A nanobody against an alphaproteobacterial acyl carrier protein

The target, an acyl carrier protein from Alphaproteobacteria: MTEAEIIDRIEALVRDELDDDAISIQRSTRAVDVPGWDSLAHVRIVVAIERAFGVRFPMSAIGDVRDVGGLVDLIRRTA

The starting nanobody: QVQLQESGGGLVQPGGSLRLSCAASGTTTPFYRAGWYRQAPGKERELVASIRSSGRTKYAESVEGRFTISRDNVKNTLYLQMNSLKPEDTAMYYCRDDFTRSWGQGTQVTVSS

This is the structural model for those sequences.
């Protein structure tokens, strides 16, 4: 999958978990930039990503993620 | 490549029930965002039921209360339970995995009096 395809899938999952189809994300997007992406929603979103991509993230790697680009990079490394 | 295969279609009398299945191969992660569509001859393909990654479901007004979409992530299978079938439900039914943007080949459902 290309980075653009991965971001597109992450965007769909975020929209689903936050129930907001107007959300747009890009590589630089941080959780604090997205209305409703609080710590509880973050857990749901990470779990949704792991299940959708068939990956399991190490807890240490999750803590190093700063933005959507970091999630993309983590997905590509773990996949 | 993801491959989707529908089954469970057939001929049924009005008021009857069918359960459609859609099995996925070529991935271990299908159907986190998925749906069933149908197409009658000479008509456009229409959404029948969808399920989002959150588990939220939506149904076409014409089938609400009669059809139920579900998924089994262990078996990598998407289901459509169709109850109280009517002649207007006659169509080719397709599953779609929205995450992989893949379509099945379709299964025919025919409801005839």
């Amino acid at each position: 999958m290309t980075e653009a395809e991965i971001i597109d899938r992450i965007e769909a999952l975020v929209r689903d978990e936050l129930d907001d189809d107007a959300i747009s994300i890009q590589r630089s997007t941080r959780a604090v930039d997205v209305p409703g992406w609080d710590s509880l929603a973050h857990v749901r979103i990470v779990v949704a990503i792991e299940r959708a991509f068939g990956v399991r993230f190490p807890m240490s790697a999750i803590g190093d993620v700063r933005d959507v680009g970091g999630l993309v990079d983590l997905i590509r490394r773990t996949a | 490549q993801v491959q989707l295969q529908e089954s469970g279609g057939g001929l049924v009398q009005p008021g009857g029930s069918l359960r459609l299945s859609c099995a996925a191969s070529g991935t271990t992660t299908p159907f986190y965002r998925a749906g069933w569509y149908r197409q009658a001859p000479g008509k456009e393909r229409e959404l029948v039921a969808s399920i989002r990654s959150s588990g939220r479901t939506k149904y076409a007004e014409s089938v609400e209360g009669r059809f139920t979409i579900s998924r089994d992530n262990v078996k990598n299978t998407l289901y459509l339970q169709m109850n109280s079938l009517k002649p207007e439900d006659t169509a080719m039914y397709y599953c779609r995995d929205d995450f992989t943007r893949s379509w099945g080949q379709g299964t025919q459902v025919t409801v005839s009096s």

The site comprised the target's helical residues R9, A12, L13, R15, D16, A48, R51, A52 and F53, and its loop residues D19, D20 and D21. It offered an acidic stretch beside a hydrophobic patch bordered by arginines. Numbering is sequential along each chain, with no antibody scheme applied. All structures and binding effects here came from modelling, and none is an experimental result.

Initially, the nanobody faced the acidic stretch with R33 of CDR1 and R52, S53 and R56 of CDR2. Its T29 and Y32 in CDR1 and F99 in CDR3 met the hydrophobic patch. Each variant carried mutations in the nanobody and was compared with the baseline, the best design up to that point.

The first variant, S54N with R56Y in CDR2, was a poorer predicted binder. S54 had only grazed the target's D16 and E17, whereas R56 had lain against its D19 in a salt bridge. Tyrosine cannot supply that charge, which may explain the loss, although the variant could not be placed reliably on the target.

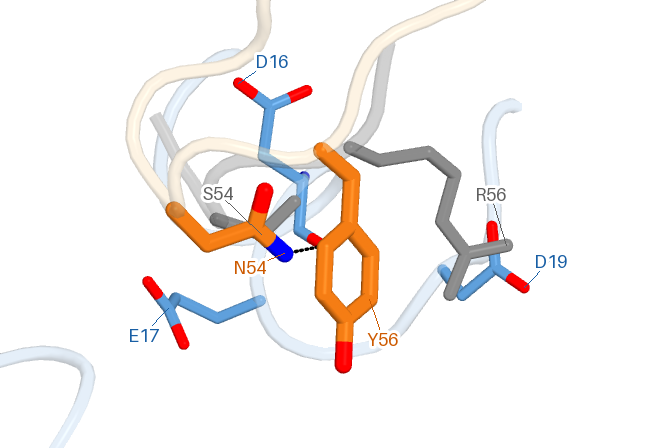
S54N and R56Y near the target's D16, E17 and D19, with old side chains in gray, new ones in orange and target residues in blue. The close-ups each come from a single predicted structure, whose polar contacts are dashed; some don't hold up in repeat predictions, and the text doesn't count them.

With Y32N and R52Y, predicted binding was much weaker, and no dependable pose emerged. The nanobody's Y32 had rested on the target's R51 and A52, and its R52 had formed salt bridges with the target's D16 and D21. Losing an aromatic surface on one side and a positive charge on the other could each have been costly.

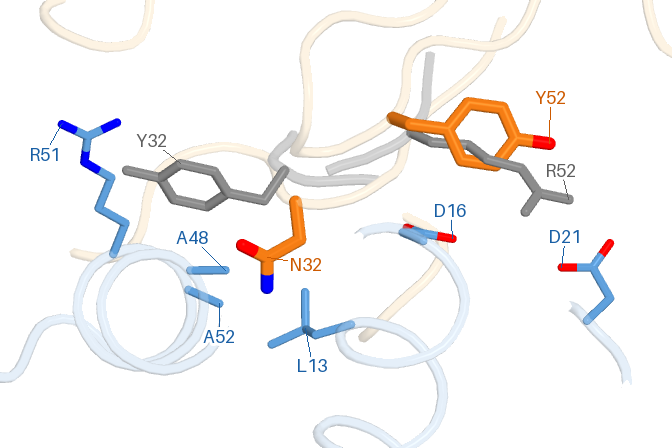
R52Y and Y32N laid onto the earlier design's pose, with the target's D16, D21, R51 and A52.

S53L and S54H together were far inferior by the score. The nanobody's S53 had hydrogen-bonded to the target's D16 through both backbone and side chain, while S54 contributed little contact. The new arrangement was uncertain, but leucine has no hydroxyl and would plausibly put a bulky hydrocarbon against a carboxylate.

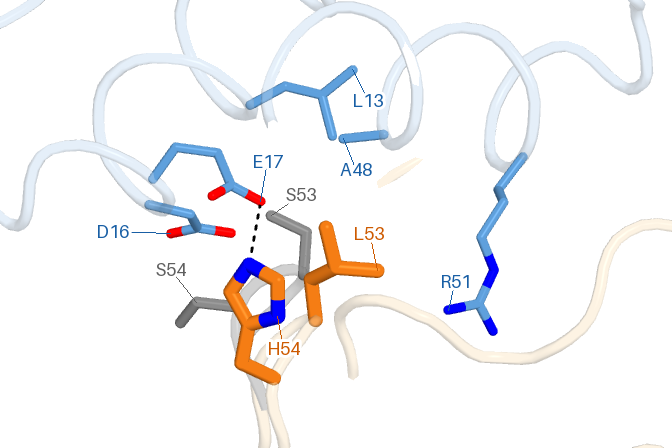
S53L and S54H beside the target's L13, D16 and E17.

The pairing of S53E with F99Y was also expected to bind much more weakly, and its position was unresolved. Glutamate probably brought a negative charge up to the target's D16, where serine had donated hydrogen bonds. F99 had packed against the target's R9, A52 and F53, with a backbone hydrogen bond to R9, and an added hydroxyl may have fitted poorly there.

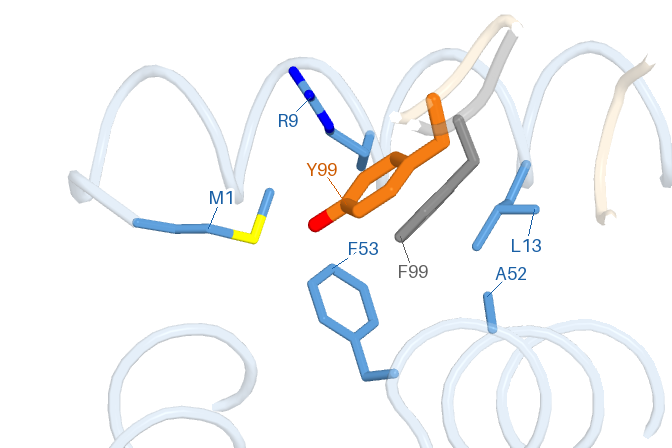
F99Y laid onto the earlier design's pose, among the target's R9, L13, A52 and F53.

R56M with F99E was predicted to be very harmful. Methionine could not replace the arginine's salt bridge to the target's D19, and glutamate offered a charge where a ring had covered the target's A52 and F53. With no trustworthy pose, nothing indicated that the nearby target R9 compensated.

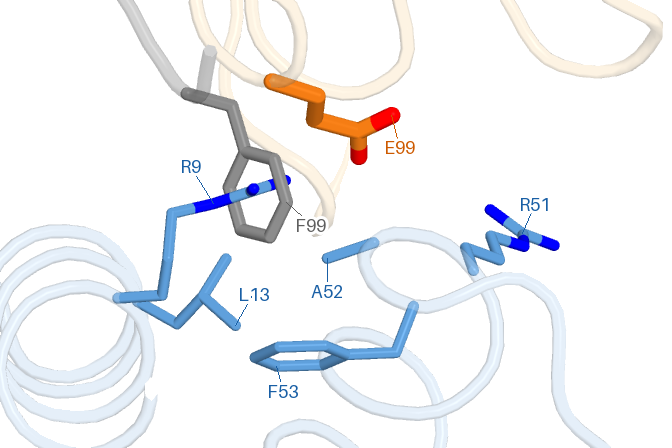
F99E with the target's R9, L13, A52 and F53.

Next, S54R and R56H gave weaker predicted binding and an uncertain placement. In effect, arginine moved from a position paired with the target's D19 to one that had merely brushed its D16 and E17. Histidine is shorter and mostly neutral, so the result suggested that the location of the charge mattered.

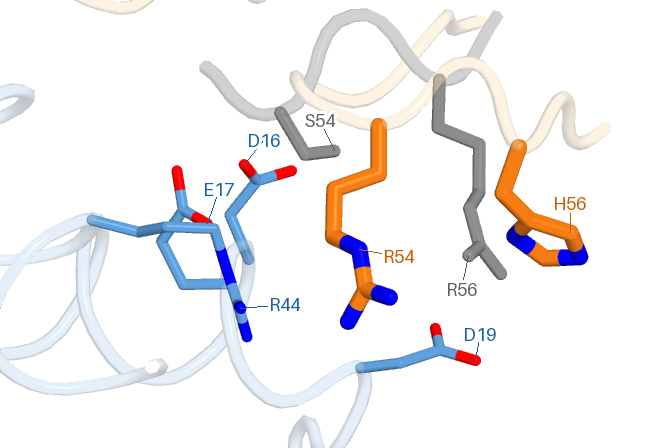
S54R and R56H near the target's D16, E17 and D19.

A variant with R52H and S53T was a far poorer predicted binder, without a reliable pose. Histidine was unlikely to reproduce the arginine's salt bridges to the target's D16 and D21. Threonine kept the kind of hydroxyl that had bonded to D16 but added a branch, and the two effects could not be separated.

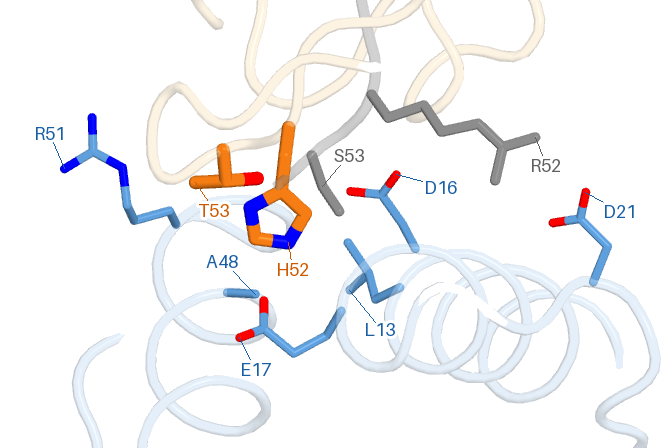
R52H and S53T beside the target's D16, E17 and D21.

T29Y in CDR1 and T100Y in CDR3 were inferior by the score. The nanobody's T29 had sat against the target's A52 and hydrogen-bonded to its backbone, while T100 had no consistent contact. The model did not settle on a pose, but a large ring may have been unable to take the small threonine's place.

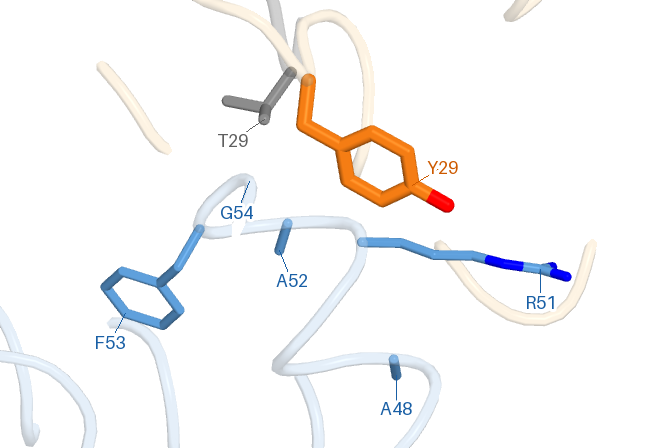
T29Y laid onto the earlier design's pose, near the target's R51, A52 and F53.

Predicted binding was much weaker for S54M with R56I, again with no clear placement. Both new side chains were hydrophobic, replacing residues that had faced the target's acidic D16, E17 and D19. As in the other variants lacking the nanobody's R56, loss of the salt bridge to D19 was a likely contributor.

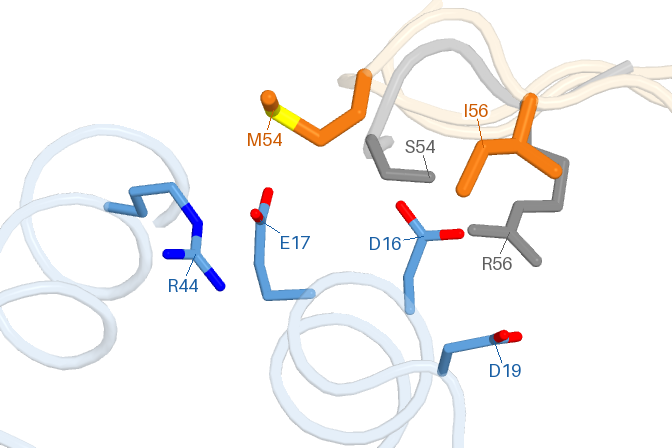
S54M and R56I near the target's D16, E17 and D19.

S53N combined with R101W was far inferior by the score and could not be positioned with confidence. Asparagine is polar, but may not have matched serine's compact fit against the target's D16. The nanobody's R101 had paired with the target's D8 while lying near the like charge of its R9, and tryptophan replaced both influences with bulk.

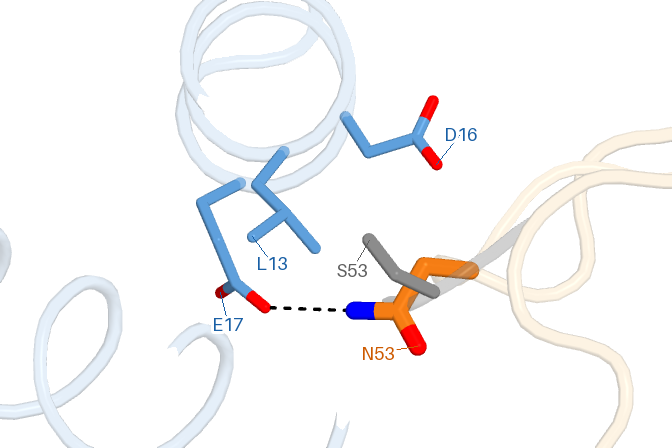
S53N with the target's L13, D16 and E17.

S54N with T100Y was predicted to be harmless, leaving binding about the same. The new N54 hydrogen-bonded to the backbone of the target's D16, and Y100 lightly touched its R9 and A52. These contacts brought no evident gain, so the baseline stayed. Their neutrality did point toward R56Y and T29Y as the liabilities in the earlier pairings.

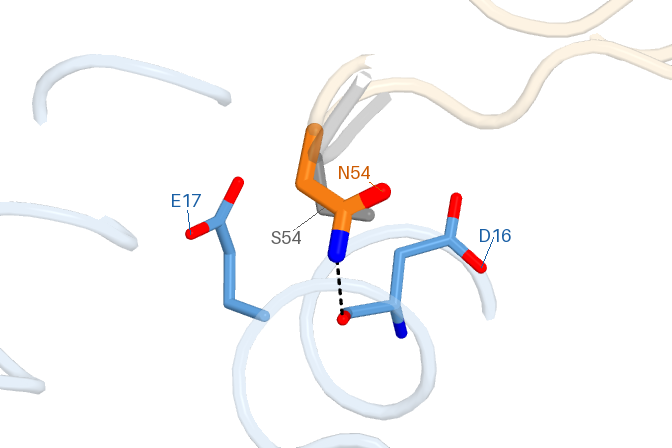
S54N beside the target's D16 and E17.

Y32F and S54G made a poorer predicted binder whose pose was in doubt. Phenylalanine kept the ring that had lain on the target's R51 and A52, removing only the hydroxyl, and glycine removed a side chain that scarcely reached the target's D16 and E17. The old contacts did not explain the loss.

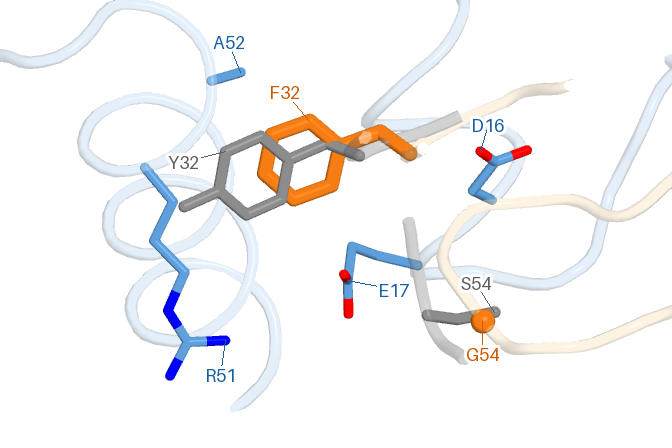
Y32F and S54G with the target's D16, E17, R51 and A52.

R33S with S53D was expected to be a much weaker binder, and no convincing pose was found. The nanobody's R33 had packed on the target's A12 and D16, forming a salt bridge with the latter. Its removal was confounded with an aspartate at position 53, which probably repelled D16, so the result said little about the arginine itself.

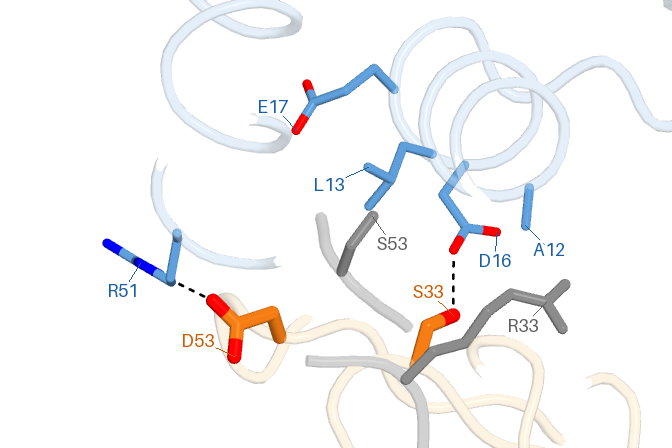
S53D and R33S near the target's A12, L13 and D16.

Y32W and T100N were superior by the score and became the baseline. Tryptophan kept the packing on the target's R51 and A52 and added a hydrogen bond to the backbone of R51. N100 just brushed the target's R9, where threonine had made no lasting contact. The larger ring, with its NH donor, seemed the likelier source of the gain, though it was not tested alone.

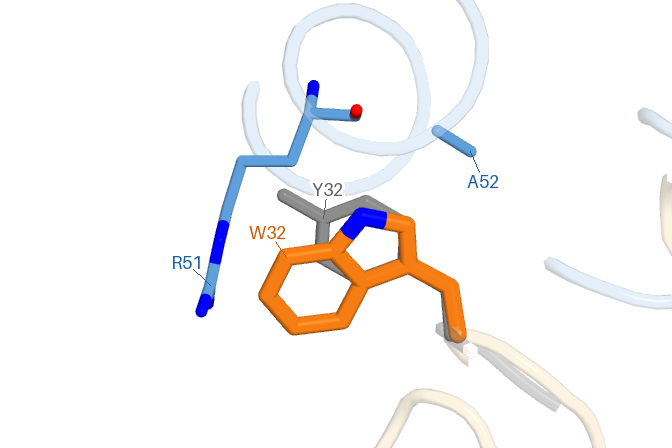
Y32W against the target's R51 and A52.

On that baseline, P30G with R101A was predicted to be helpful, and both were carried forward. Position 30 made no steady contact as either residue. Alanine gave up R101's salt bridge to the target's D8 and its packing on the target's R9, but also removed a positive charge from beside R9. That relief, or a more flexible CDR1, may have helped. The gain came even though the nanobody's W32 lost its hydrogen bond to the target's R51.

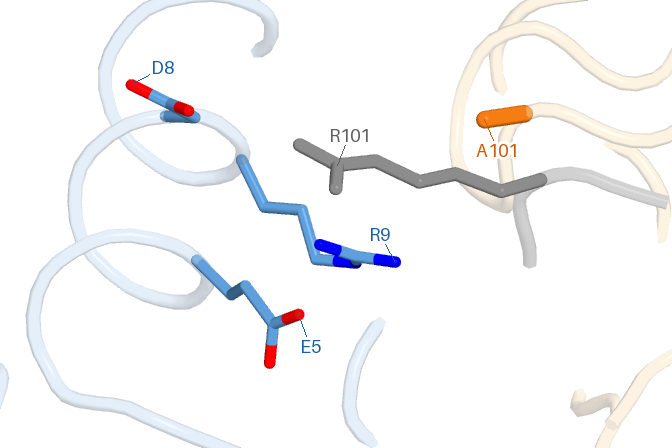
R101A near the target's E5, D8 and R9.

R33T and S54G then gave stronger predicted binding, making this the new baseline. Threonine traded the arginine's packing and salt bridge for backbone and side-chain hydrogen bonds to the target's D16, while G54 made no regular contact. The pose shifted, so that the nanobody's W32 reached the target's L13 and its R52 moved its salt bridge from the target's D16 to D19. The nanobody's T29 lost its hydrogen bond to the target's A52. Smaller side chains may have let the loops settle into a better fit.

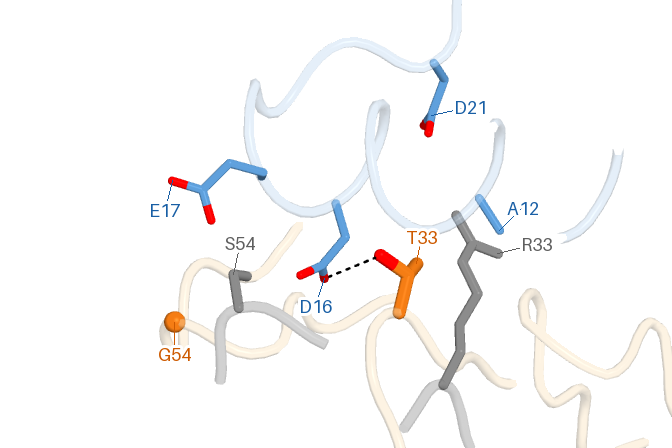
R33T and S54G with the target's A12, D16, E17 and D21.

S53T with K58E was a far poorer predicted binder and had no reliable pose. In the baseline, K58 of CDR2 formed salt bridges with the target's D19 and D21, so glutamate probably turned attraction into repulsion. Threonine also altered the nanobody's close contact with the target's D16 and may have shared the blame.

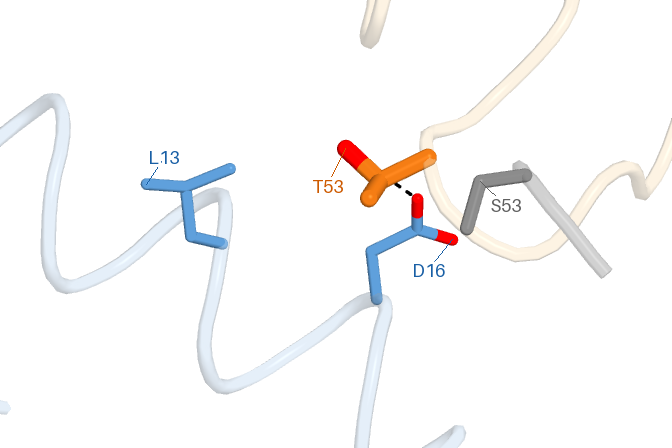
S53T beside the target's L13 and D16.

T29Y with S53T was predicted to be very harmful. T53 preserved serine's hydrogen bonds to the target's D16, but Y29 lost the threonine's packing on the target's A52. The nanobody's F31 came to rest on the target's R51 while W32 lost contact with it. A disturbed CDR1 was a plausible cause, though the retained bonds did not clear S53T.

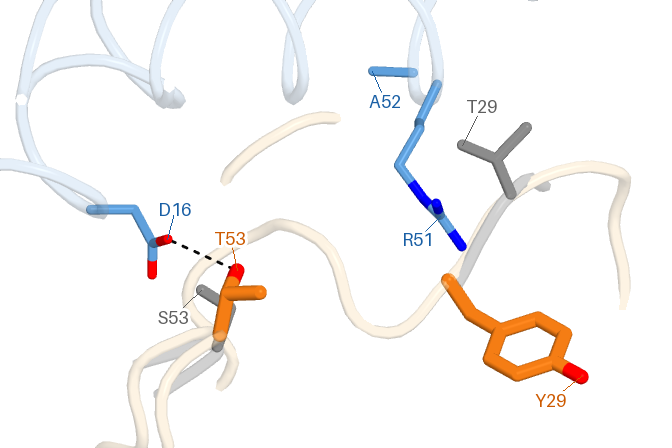
S53T and T29Y with the target's D16, R51 and A52.

For D98E and F99Q in CDR3, predicted binding was much weaker and the placement unreliable. D98 had only skimmed the target's A12, but F99 had packed against its R9, L13, A52 and F53. A flexible, polar glutamine probably covered that patch poorly, although the longer acid at position 98 may also have contributed.

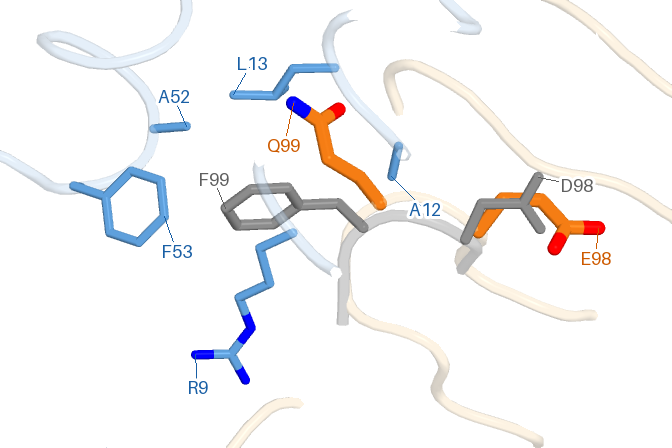
F99Q and D98E laid onto the earlier design's pose, with the target's R9, A12, L13, A52 and F53.

The best design therefore carried P30G, Y32W, R33T, S54G, T100N and R101A. It had a confidently modelled interface and was expected to be a far stronger binder than the start.

Its sequence: QVQLQESGGGLVQPGGSLRLSCAASGTTTGFWTAGWYRQAPGKERELVASIRSGGRTKYAESVEGRFTISRDNVKNTLYLQMNSLKPEDTAMYYCRDDFNASWGQGTQVTVSS

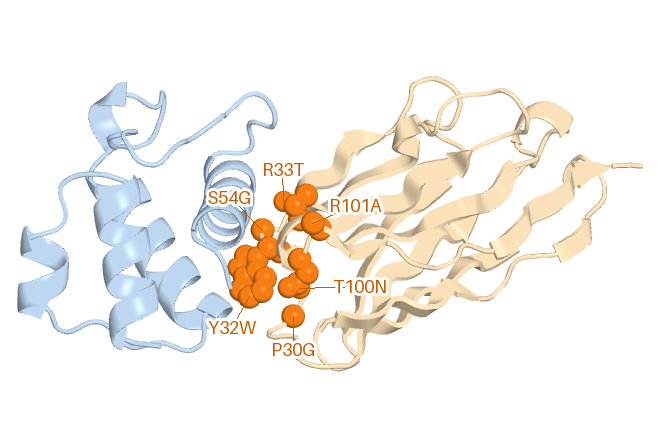
The final complex, with the target in pale blue, the nanobody in pale orange and side chains that differ from the start as orange spheres.

Since mutations always came in pairs, the preferences at single positions remained inferences. On the acidic side, the predictions favored small hydroxyl residues, the nanobody's T33 and S53, hydrogen-bonding to the target's D16. They also favored long, positive side chains at nanobody positions 52, 56 and 58, paired with the target's D19 and, for 52 and 58, its D21. On the hydrophobic side, they favored the nanobody's W32 over the target's L13, R51 and A52, its F99 against the target's R9, L13, A52 and F53, and a compact T29 on A52.

Nanobody positions 30, 54, 100 and 101 made little or no contact in the best design, which had small, uncharged residues at each. The predictions argued against acids facing the target's aspartates, removal of the CDR2 positive charges, any tested replacement of the nanobody's S53 or F99, and a bulky ring at its position 29.